# Reading a minibinder's interface with glutamate-1-semialdehyde 2,1-aminomutase

The starting design is a helical minibinder of 94 residues that lies against its target mainly through its second and fourth helices. The target is glutamate-1-semialdehyde 2,1-aminomutase from an Actinomycetes bacterium, and the sequence used may cover just one domain. All structures and outcomes here are predictions from a model, untested by experiment.

Target sequence: MAATVATLKLLKSEAPHQAIAKTGTALMEGLRELFTKHGITHEIVGYPAVFNVRFDLQGPTDYRSAMKANRAMYLDFAFDLLQRGVRILPRGTWFLSSAHTDNDIAKTLATVDEVLGLRAT

Starting binder sequence: QSMRERALEMVEEAFEEEDNPEMIVAMAVEGTFDELAKRHPDVEAGISGEEEADIAAMAFNRVFGEEGPERQREKLKEFVEELVEALEEVAAHH

Here is the predicted structure of the unmutated complex.
């Protein structure tokens, strides 16, 4: 435990401060804004070049049932994005592509907004 | 077959099916962490999403630096080796 924590702290201190930080930061912040706008409790963590997105909806269910529901909701989200030309991966890893321009980020966020609007409360 | 051998196979499979190097990198990250979960579920359960991202970012920086990844088979394999080395170290100290 202590050695694992120390190892991970060292890795964090070596984490990159990348030239793509601006576009990756914009994507992360845009996702946070859209999930919040649509009432989806979430966690987005990591770095602009590589970050992880997790849904964290809370309800009256136990932990295992909540995890299963959150994963299912994320996979539905991913499926709806794929139907509109945006591919994301099932564990929630987002990697900023060198092919993702400011325009691509805007298109991605617009697609996310549309998809989440289909599920709005 | 070791976690390292399987992870290297998975990045090779991703390389063959995907032209986008950023997607190959993301697929390699997810595949390697899935493999860790199969072999060392208690270790994987102890790694938060932030820590997962930190490990991936460290390996990325060591291999690709501050520029984006290139679609080069050997560099992508080197990336996977950095990931696996970090995870094996975490597992060894669990």
């Amino acid at each position: 435990m202590a050695a694992t924590v120390a190892t991970l702290k060292l890795l964090k201190s070596e984490a990159p401060h990348q030239a793509i930080a601006k576009t990756g930061t914009a994507l992360m912040e845009g996702l946070r804004e859209l999930f919040t706008k649509h009432g989806i409790t979430h966690e987005i963590v990591g770095y602009p070049a590589v970050f992880n997105v997790r849904f964290d909806l809370q309800g009256p269910t136990d932990y295992r049932s909540a995890m299963k529901a959150n994963r299912a909701m994320y996979l539905d989200f991913a499926f709806d994005l794929l139907q509109r030309g945006v591919r994301i991966l099932p564990r929630g890893t987002w990697f900023l592509s060198s092919a993702h321009t400011d325009n691509d980020i805007a298109k991605t966020l617009a697609t996310v907004d549309e998809v989440l609007g289909l599920r709005a409360t | 077959q070791s976690m390292r051998e399987r992870a290297l196979e998975m990045v090779e499979e991703a390389f063959e099916e995907e032209d986008n190097p950023e997607m190959i990198v993301a697929m390699a990250v997810e595949g390697t962490f899935d493999e860790l979960a199969k072999r060392h579920p208690d270790v994987e359960a102890g790694i938060s999403g932030e820590e997962e991202a930190d490990i991936a970012a460290m390996a990325f920086n060591r291999v690709f630096g501050e520029e984006g990844p290139e679609r080069q088979r050997e560099k992508l394999k080197e990336f996977v080796e950095e990931l696996v080395e970090a995870l094996e170290e975490v597992a060894a100290h669990h």

The binder's helix 2 runs along a target loop and strand bearing Leu89, Arg91, Thr93 and Phe95. Helix 4 faces the target's Leu11, Pro16 and Tyr47, while acidic binder residues form salt bridges with the target's Arg54, Arg87 and Arg91. Each variant is compared with the parent sequence, meaning the best design up to that point. Mutations always refer to binder residues.

## Met27Ile

Met27, in helix 2, packs against the target's Leu89. What happens when this flexible side chain becomes a branched isoleucine?

The predicted stability of the complex is about the same, and the parent sequence stays. Ile27 also rests on Leu89, so either hydrophobic residue seems able to cover it.

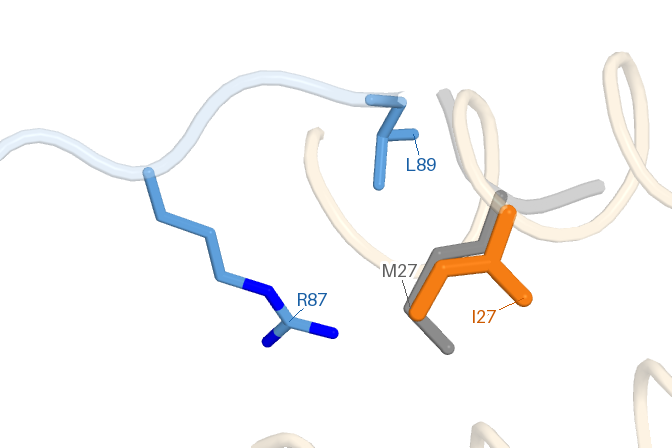
Met27Ile beside the target's Arg87 and Leu89, with the old side chain in gray, the new one in orange and target residues in blue. The close-ups each come from a single predicted structure, whose polar contacts are dashed; the description keeps to bonds found in a majority of the models.

## Ala14Leu

Ala14 lies in helix 1 and has no steady contact with the target. Does a larger hydrophobic residue here make a difference?

In this background the prediction hardly moves, and the mutation is not kept. Leu14 makes no steady target contact either.

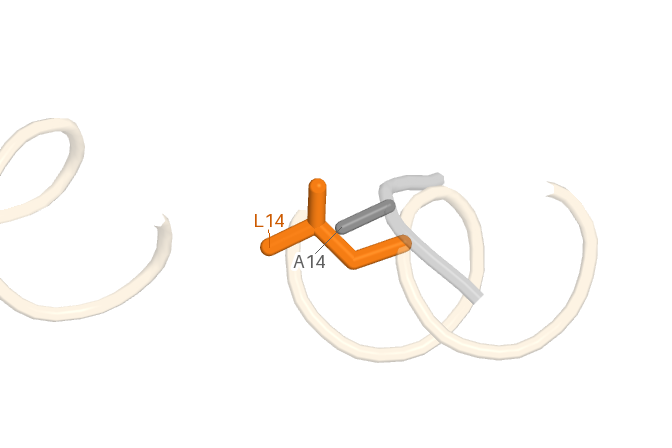
Ala14Leu, with no target residue close enough to draw.

## Glu22Lys

Glu22, in helix 2, packs on the target's Phe95 and Ser97 and hydrogen bonds to Ser97 and the backbone of Ser98. How does the complex respond to reversing its charge?

The mutation is predicted to destabilize the complex, and the variant is dropped. The model cannot place this binder with confidence, so its new contacts are unknown. A likely reason is that lysine cannot accept hydrogen bonds as the carboxylate does.

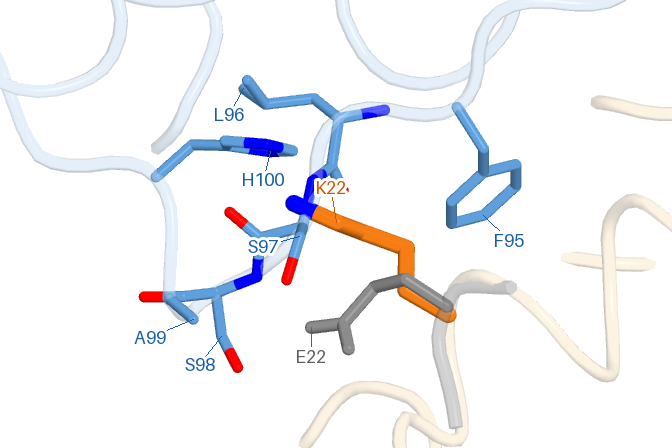
Glu22Lys overlaid on the parent's pose, with the target's residues from Phe95 to His100.

## Ala53Gly

Ala53, in helix 4, only grazes the target's Val45, Gly46, Tyr47 and Val50. What follows from removing its methyl group?

Glycine is predicted to destabilize the complex, so alanine stays. No reliable binding arrangement emerges for the variant. The methyl may fill a small space against the target, and glycine's flexibility may also loosen the helix.

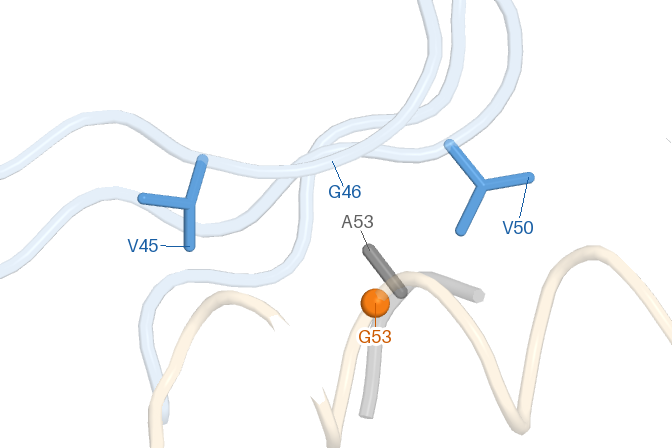
Ala53Gly near the target's Val45, Gly46 and Val50.

## Ser48Asp

Ser48, in the loop before helix 4, brushes the target's Arg54. What does a negative charge do here?

It leaves predicted stability essentially unchanged and is not carried forward. Asp48 forms no steady contact, even with an arginine nearby. Elsewhere, a hydrogen bond to the target's Thr93 passes from the binder's Glu30 to its Glu52, apparently an even trade.

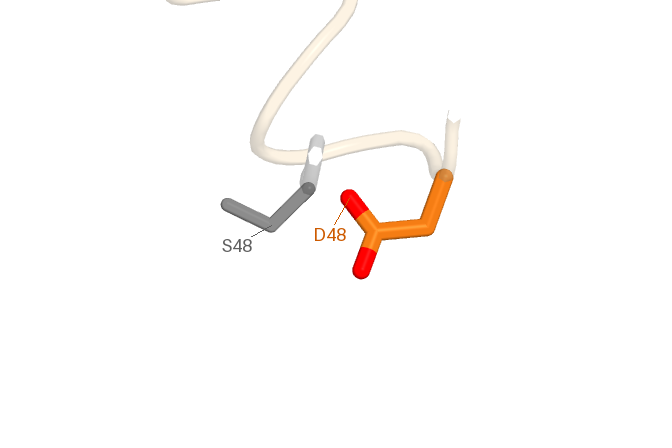
Ser48Asp, with no target residue within drawing range.

## Glu30Lys

Glu30, in helix 2, packs on the target's Leu89, Arg91 and Thr93. It hydrogen bonds to the backbone of Arg91, Gly92 and Thr93, and to the Thr93 side chain. How does lysine fare in its place?

The swap is predicted to destabilize the complex, and the parent sequence is retained. The variant's placement is too uncertain to read contacts from. Glutamate probably accepts hydrogen bonds from the loop's backbone NH groups, which lysine cannot do, and a positive charge may also be repelled by Arg91.

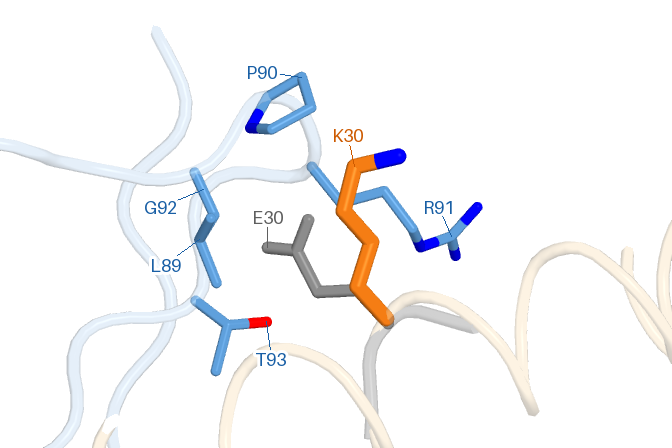
Glu30Lys overlaid on the parent's pose, with the target's Leu89, Pro90, Arg91, Gly92 and Thr93.

## Asp54Glu

The binder's Asp54, in helix 4, hydrogen bonds to the target's Tyr47. What comes of lengthening it by one methylene while keeping its charge?

This mutation is predicted to stabilize the complex greatly, and the variant becomes the parent sequence. Glu54 keeps the hydrogen bond and now packs against Tyr47 as well. Elsewhere, the binder's Ala45 gains a backbone hydrogen bond to the target's Tyr63 and packs on Met67, while the binder's Met23 replaces Val25 against Phe95. The extra reach probably lets the side chain serve both roles at the tyrosine and the binder settle more closely.

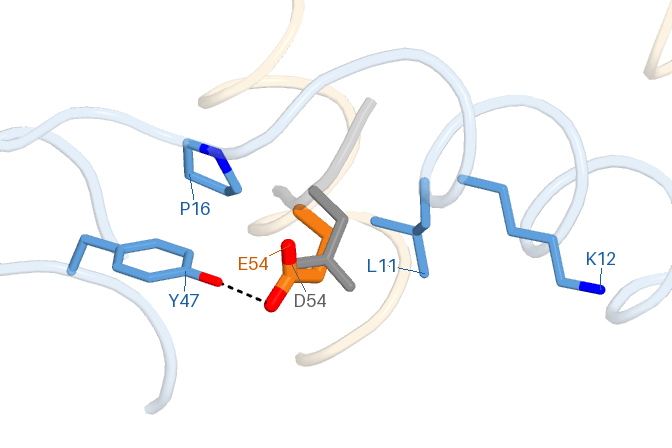
Asp54Glu among the target's Leu11, Lys12, Pro16 and Tyr47.

## Arg6Glu

Arg6, in helix 1, has no lasting contact with the target. Does a charge reversal matter at this position?

The complex is predicted to be about as stable as before, so arginine remains. Glu6 also stays clear of the target, which likely explains the indifference.

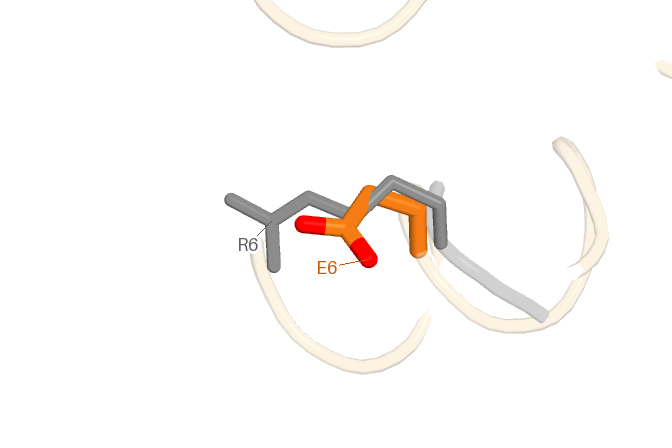
Arg6Glu, with no target residue near enough to show.

## Met27Ile with Glu54 in place

In the current parent sequence, Met27 only skims the target's Arg87 and Leu89. How does isoleucine compare in this setting?

Again no real change in stability is predicted, and methionine is kept. Ile27 skims the same residues, suggesting that little depends on the choice between these two shapes.

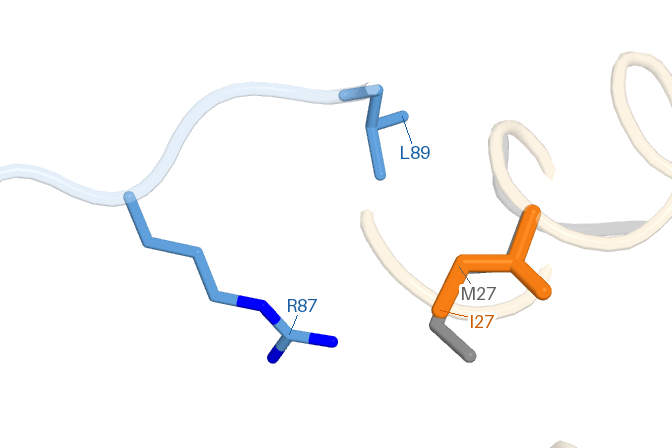
Met27Ile in the Glu54 background, beside the target's Arg87 and Leu89.

## Gln72Asn

Gln72, in helix 5, makes no steady target contact. What is the effect of shortening this amide side chain?

The mutation is predicted to destabilize the complex severely and is discarded. Asn72 has no steady contact either, yet the binder shifts on the target. Its Glu30 loses the hydrogen bonds to Thr93 and picks up packing on Pro90, while Val25 and Val29 replace Met23 against the target's Phe95. Local contacts do not explain the shift. Asparagine suits helices less well than glutamine, so it may disturb the binder's own structure.

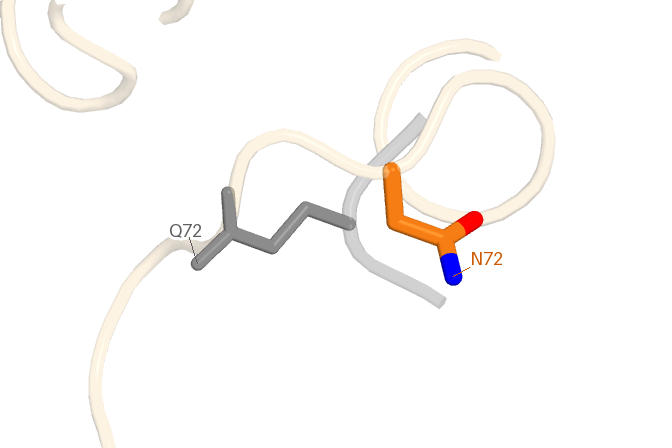
Gln72Asn with the parent laid onto the variant's pose and no target residue close enough to draw.

## Ala14Leu with Glu54 in place

Ala14 still has no steady contact with the target. What does leucine do in the present parent sequence?

This time it is predicted to stabilize the complex, and the variant becomes the parent sequence, carrying Ala14Leu/Asp54Glu. Leu14 remains off the interface, but the binder's Ala45 gains packing on the target's Arg64. The effect looks indirect, perhaps through better packing within the binder. Since the same mutation was neutral earlier, its benefit seems to depend on the background.

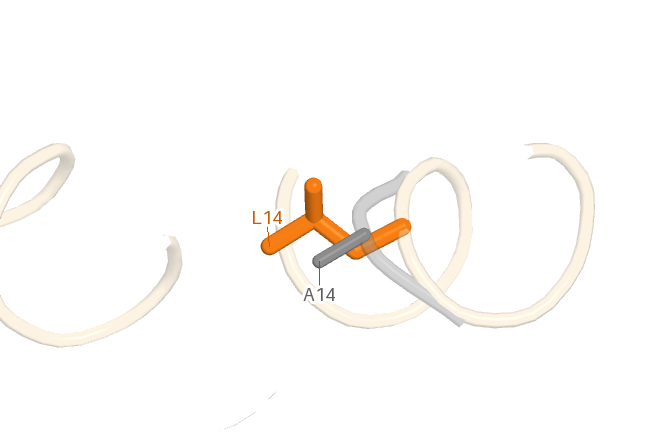
Ala14Leu in the Glu54 background, with no target residue in drawing range.

## Glu50Tyr

Glu50, in helix 4, now makes only glancing contact with the target's Val45. How does an aromatic ring perform here?

Predicted stability stays roughly level, and the parent sequence is unchanged. Tyr50 packs on Val45, but the binder's Ala45 loses its packing on the target's Arg64. The gain and the loss may cancel.

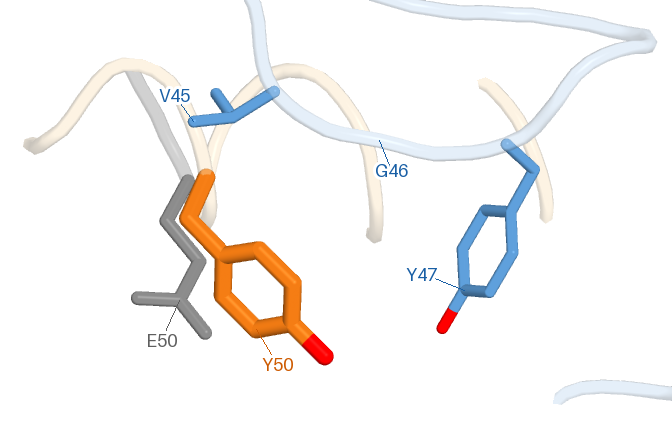
Glu50Tyr near the target's Val45, Gly46 and Tyr47.

## Ala57Trp

Ala57, in helix 4, packs against the target's Tyr47. What happens when it becomes the bulkiest residue, tryptophan?

The model predicts little difference in stability, so alanine stays. Trp57 spreads across the target's Pro16, Tyr47, Ala49 and Val50. There appears to be room for the ring, but the contacts do not reveal why the wider coverage brings no gain.

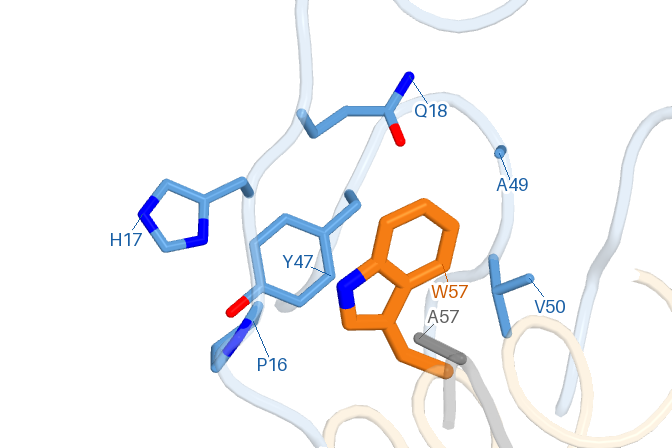
Ala57Trp among the target's Pro16, His17, Gln18, Tyr47, Ala49 and Val50.

## Glu30Asp

Glu30 packs on the target's Leu89, Arg91 and Thr93 and hydrogen bonds along the stretch from Arg91 to Thr93. How does a shorter acid compare?

Aspartate is predicted to destabilize the complex sharply and is not adopted. Asp30 keeps the packing on Leu89 and Arg91 and the bond to the Arg91 backbone, but loses Gly92 and Thr93. The binder's Glu22 gains a hydrogen bond to Ser97, while its Glu54 loses the one to Tyr47 and its Ala45 leaves Arg64. Together with the lysine variant, this suggests that the site needs both a carboxylate and glutamate's reach.

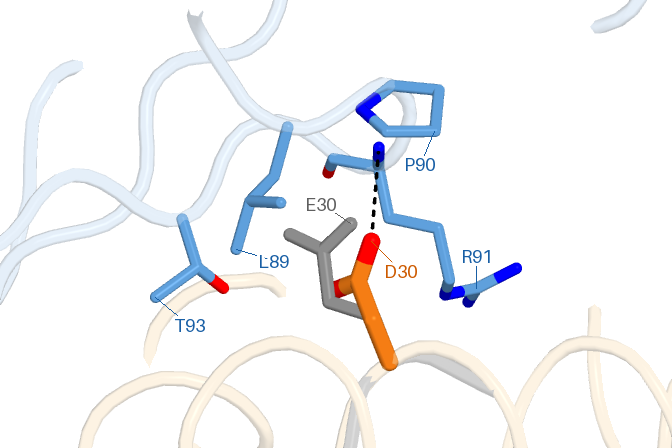
Glu30Asp with the parent laid onto the variant's pose, showing the target's Leu89, Pro90, Arg91 and Thr93.

## Glu51His

Glu51, in helix 4, lightly touches the target's Thr4 and Val5. What results from putting histidine there?

A large destabilization of the complex is predicted, so glutamate stays. His51 finds no steady partner, and the binder moves. Its Asp42 loses a salt bridge with the target's Arg64, and its Ala45 loses packing on Arg64 and Met67. Glu51's faint contacts hardly account for this, though its negative charge might help start the helix or orient the binder.

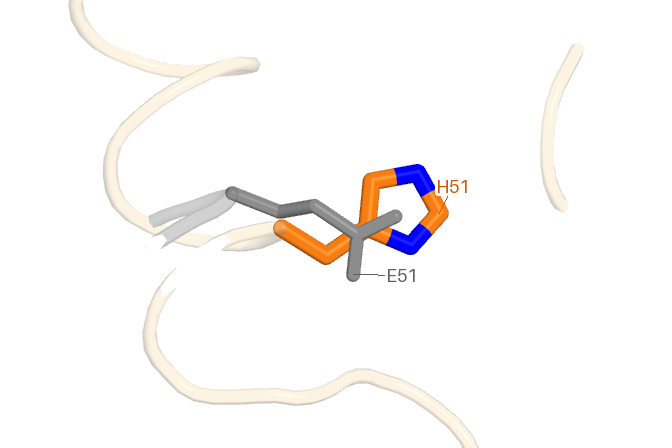
Glu51His with the parent laid onto the variant's pose and no target residue near enough to draw.

## Gly49Tyr

Gly49, at the start of helix 4, just brushes the target's Val45, Asn52 and Arg54. What does a large side chain do in this space?

Tyrosine is predicted to destabilize the complex strongly, and the variant is set aside. Tyr49 packs on Arg54, but the binder is displaced. Its Asp42 and Glu44 lose salt bridges with the target's Arg64 and Arg71, respectively, and its Ala45 loses contact with Arg64. The ring probably wedges into a close approach and pushes helix 3 away.

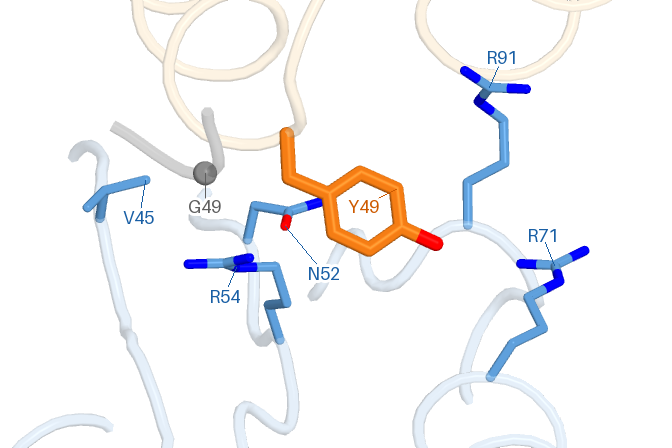
Gly49Tyr among the target's Val45, Asn52, Arg54, Arg71 and Arg91.

## What the target asks of a binder

The best design overall is Ala14Leu/Asp54Glu. It has a confidently modelled interface and is predicted to form a far more stable complex than the starting design.

Final binder sequence: QSMRERALEMVEELFEEEDNPEMIVAMAVEGTFDELAKRHPDVEAGISGEEEAEIAAMAFNRVFGEEGPERQREKLKEFVEELVEALEEVAAHH

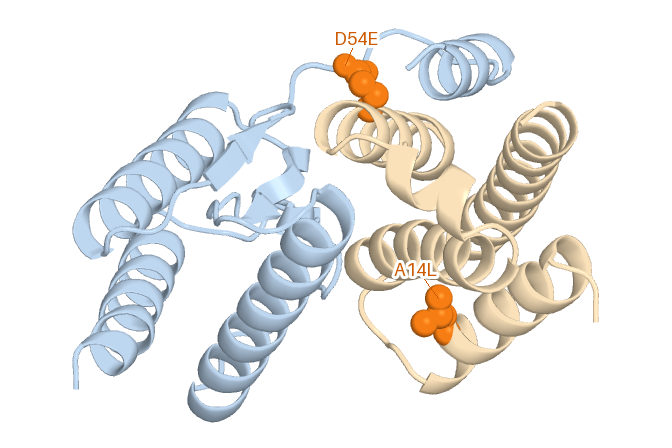
The whole final complex, with the target in pale blue, the binder in pale orange and the side chains at 14 and 54 as orange spheres.

The predictions favor glutamate at binder position 30, reaching along the target's Arg91, Gly92 and Thr93, and at position 54, both bonding to and packing on Tyr47. Aspartate appears too short at either site. They also prefer glutamate to lysine at position 22, beside the target's Phe95 and Ser97.

In the final model, the binder's Glu18, Asp34, Asp42, Glu44 and Glu52 pair with target arginines, while its Met23, Ala26 and Phe60 cover Phe95, and its Ile55 and Met58 cover Leu11. These positions were not varied, so their roles rest on the structure alone.

Where helix 4 comes close to the target, the predictions favor small residues, with glycine at 49 and alanine at 53. Larger rings are tolerated at 50 and 57 without predicted benefit, and methionine and isoleucine serve about equally at 27. Positions with little or no target contact can still count, since Leu14 (alongside Glu54), Glu51 and Gln72 are each preferred to the alternative tried. The predictions argue against lysine at 22 or 30, shortened acids at 30 or 54, bulk at 49, and glycine at 53.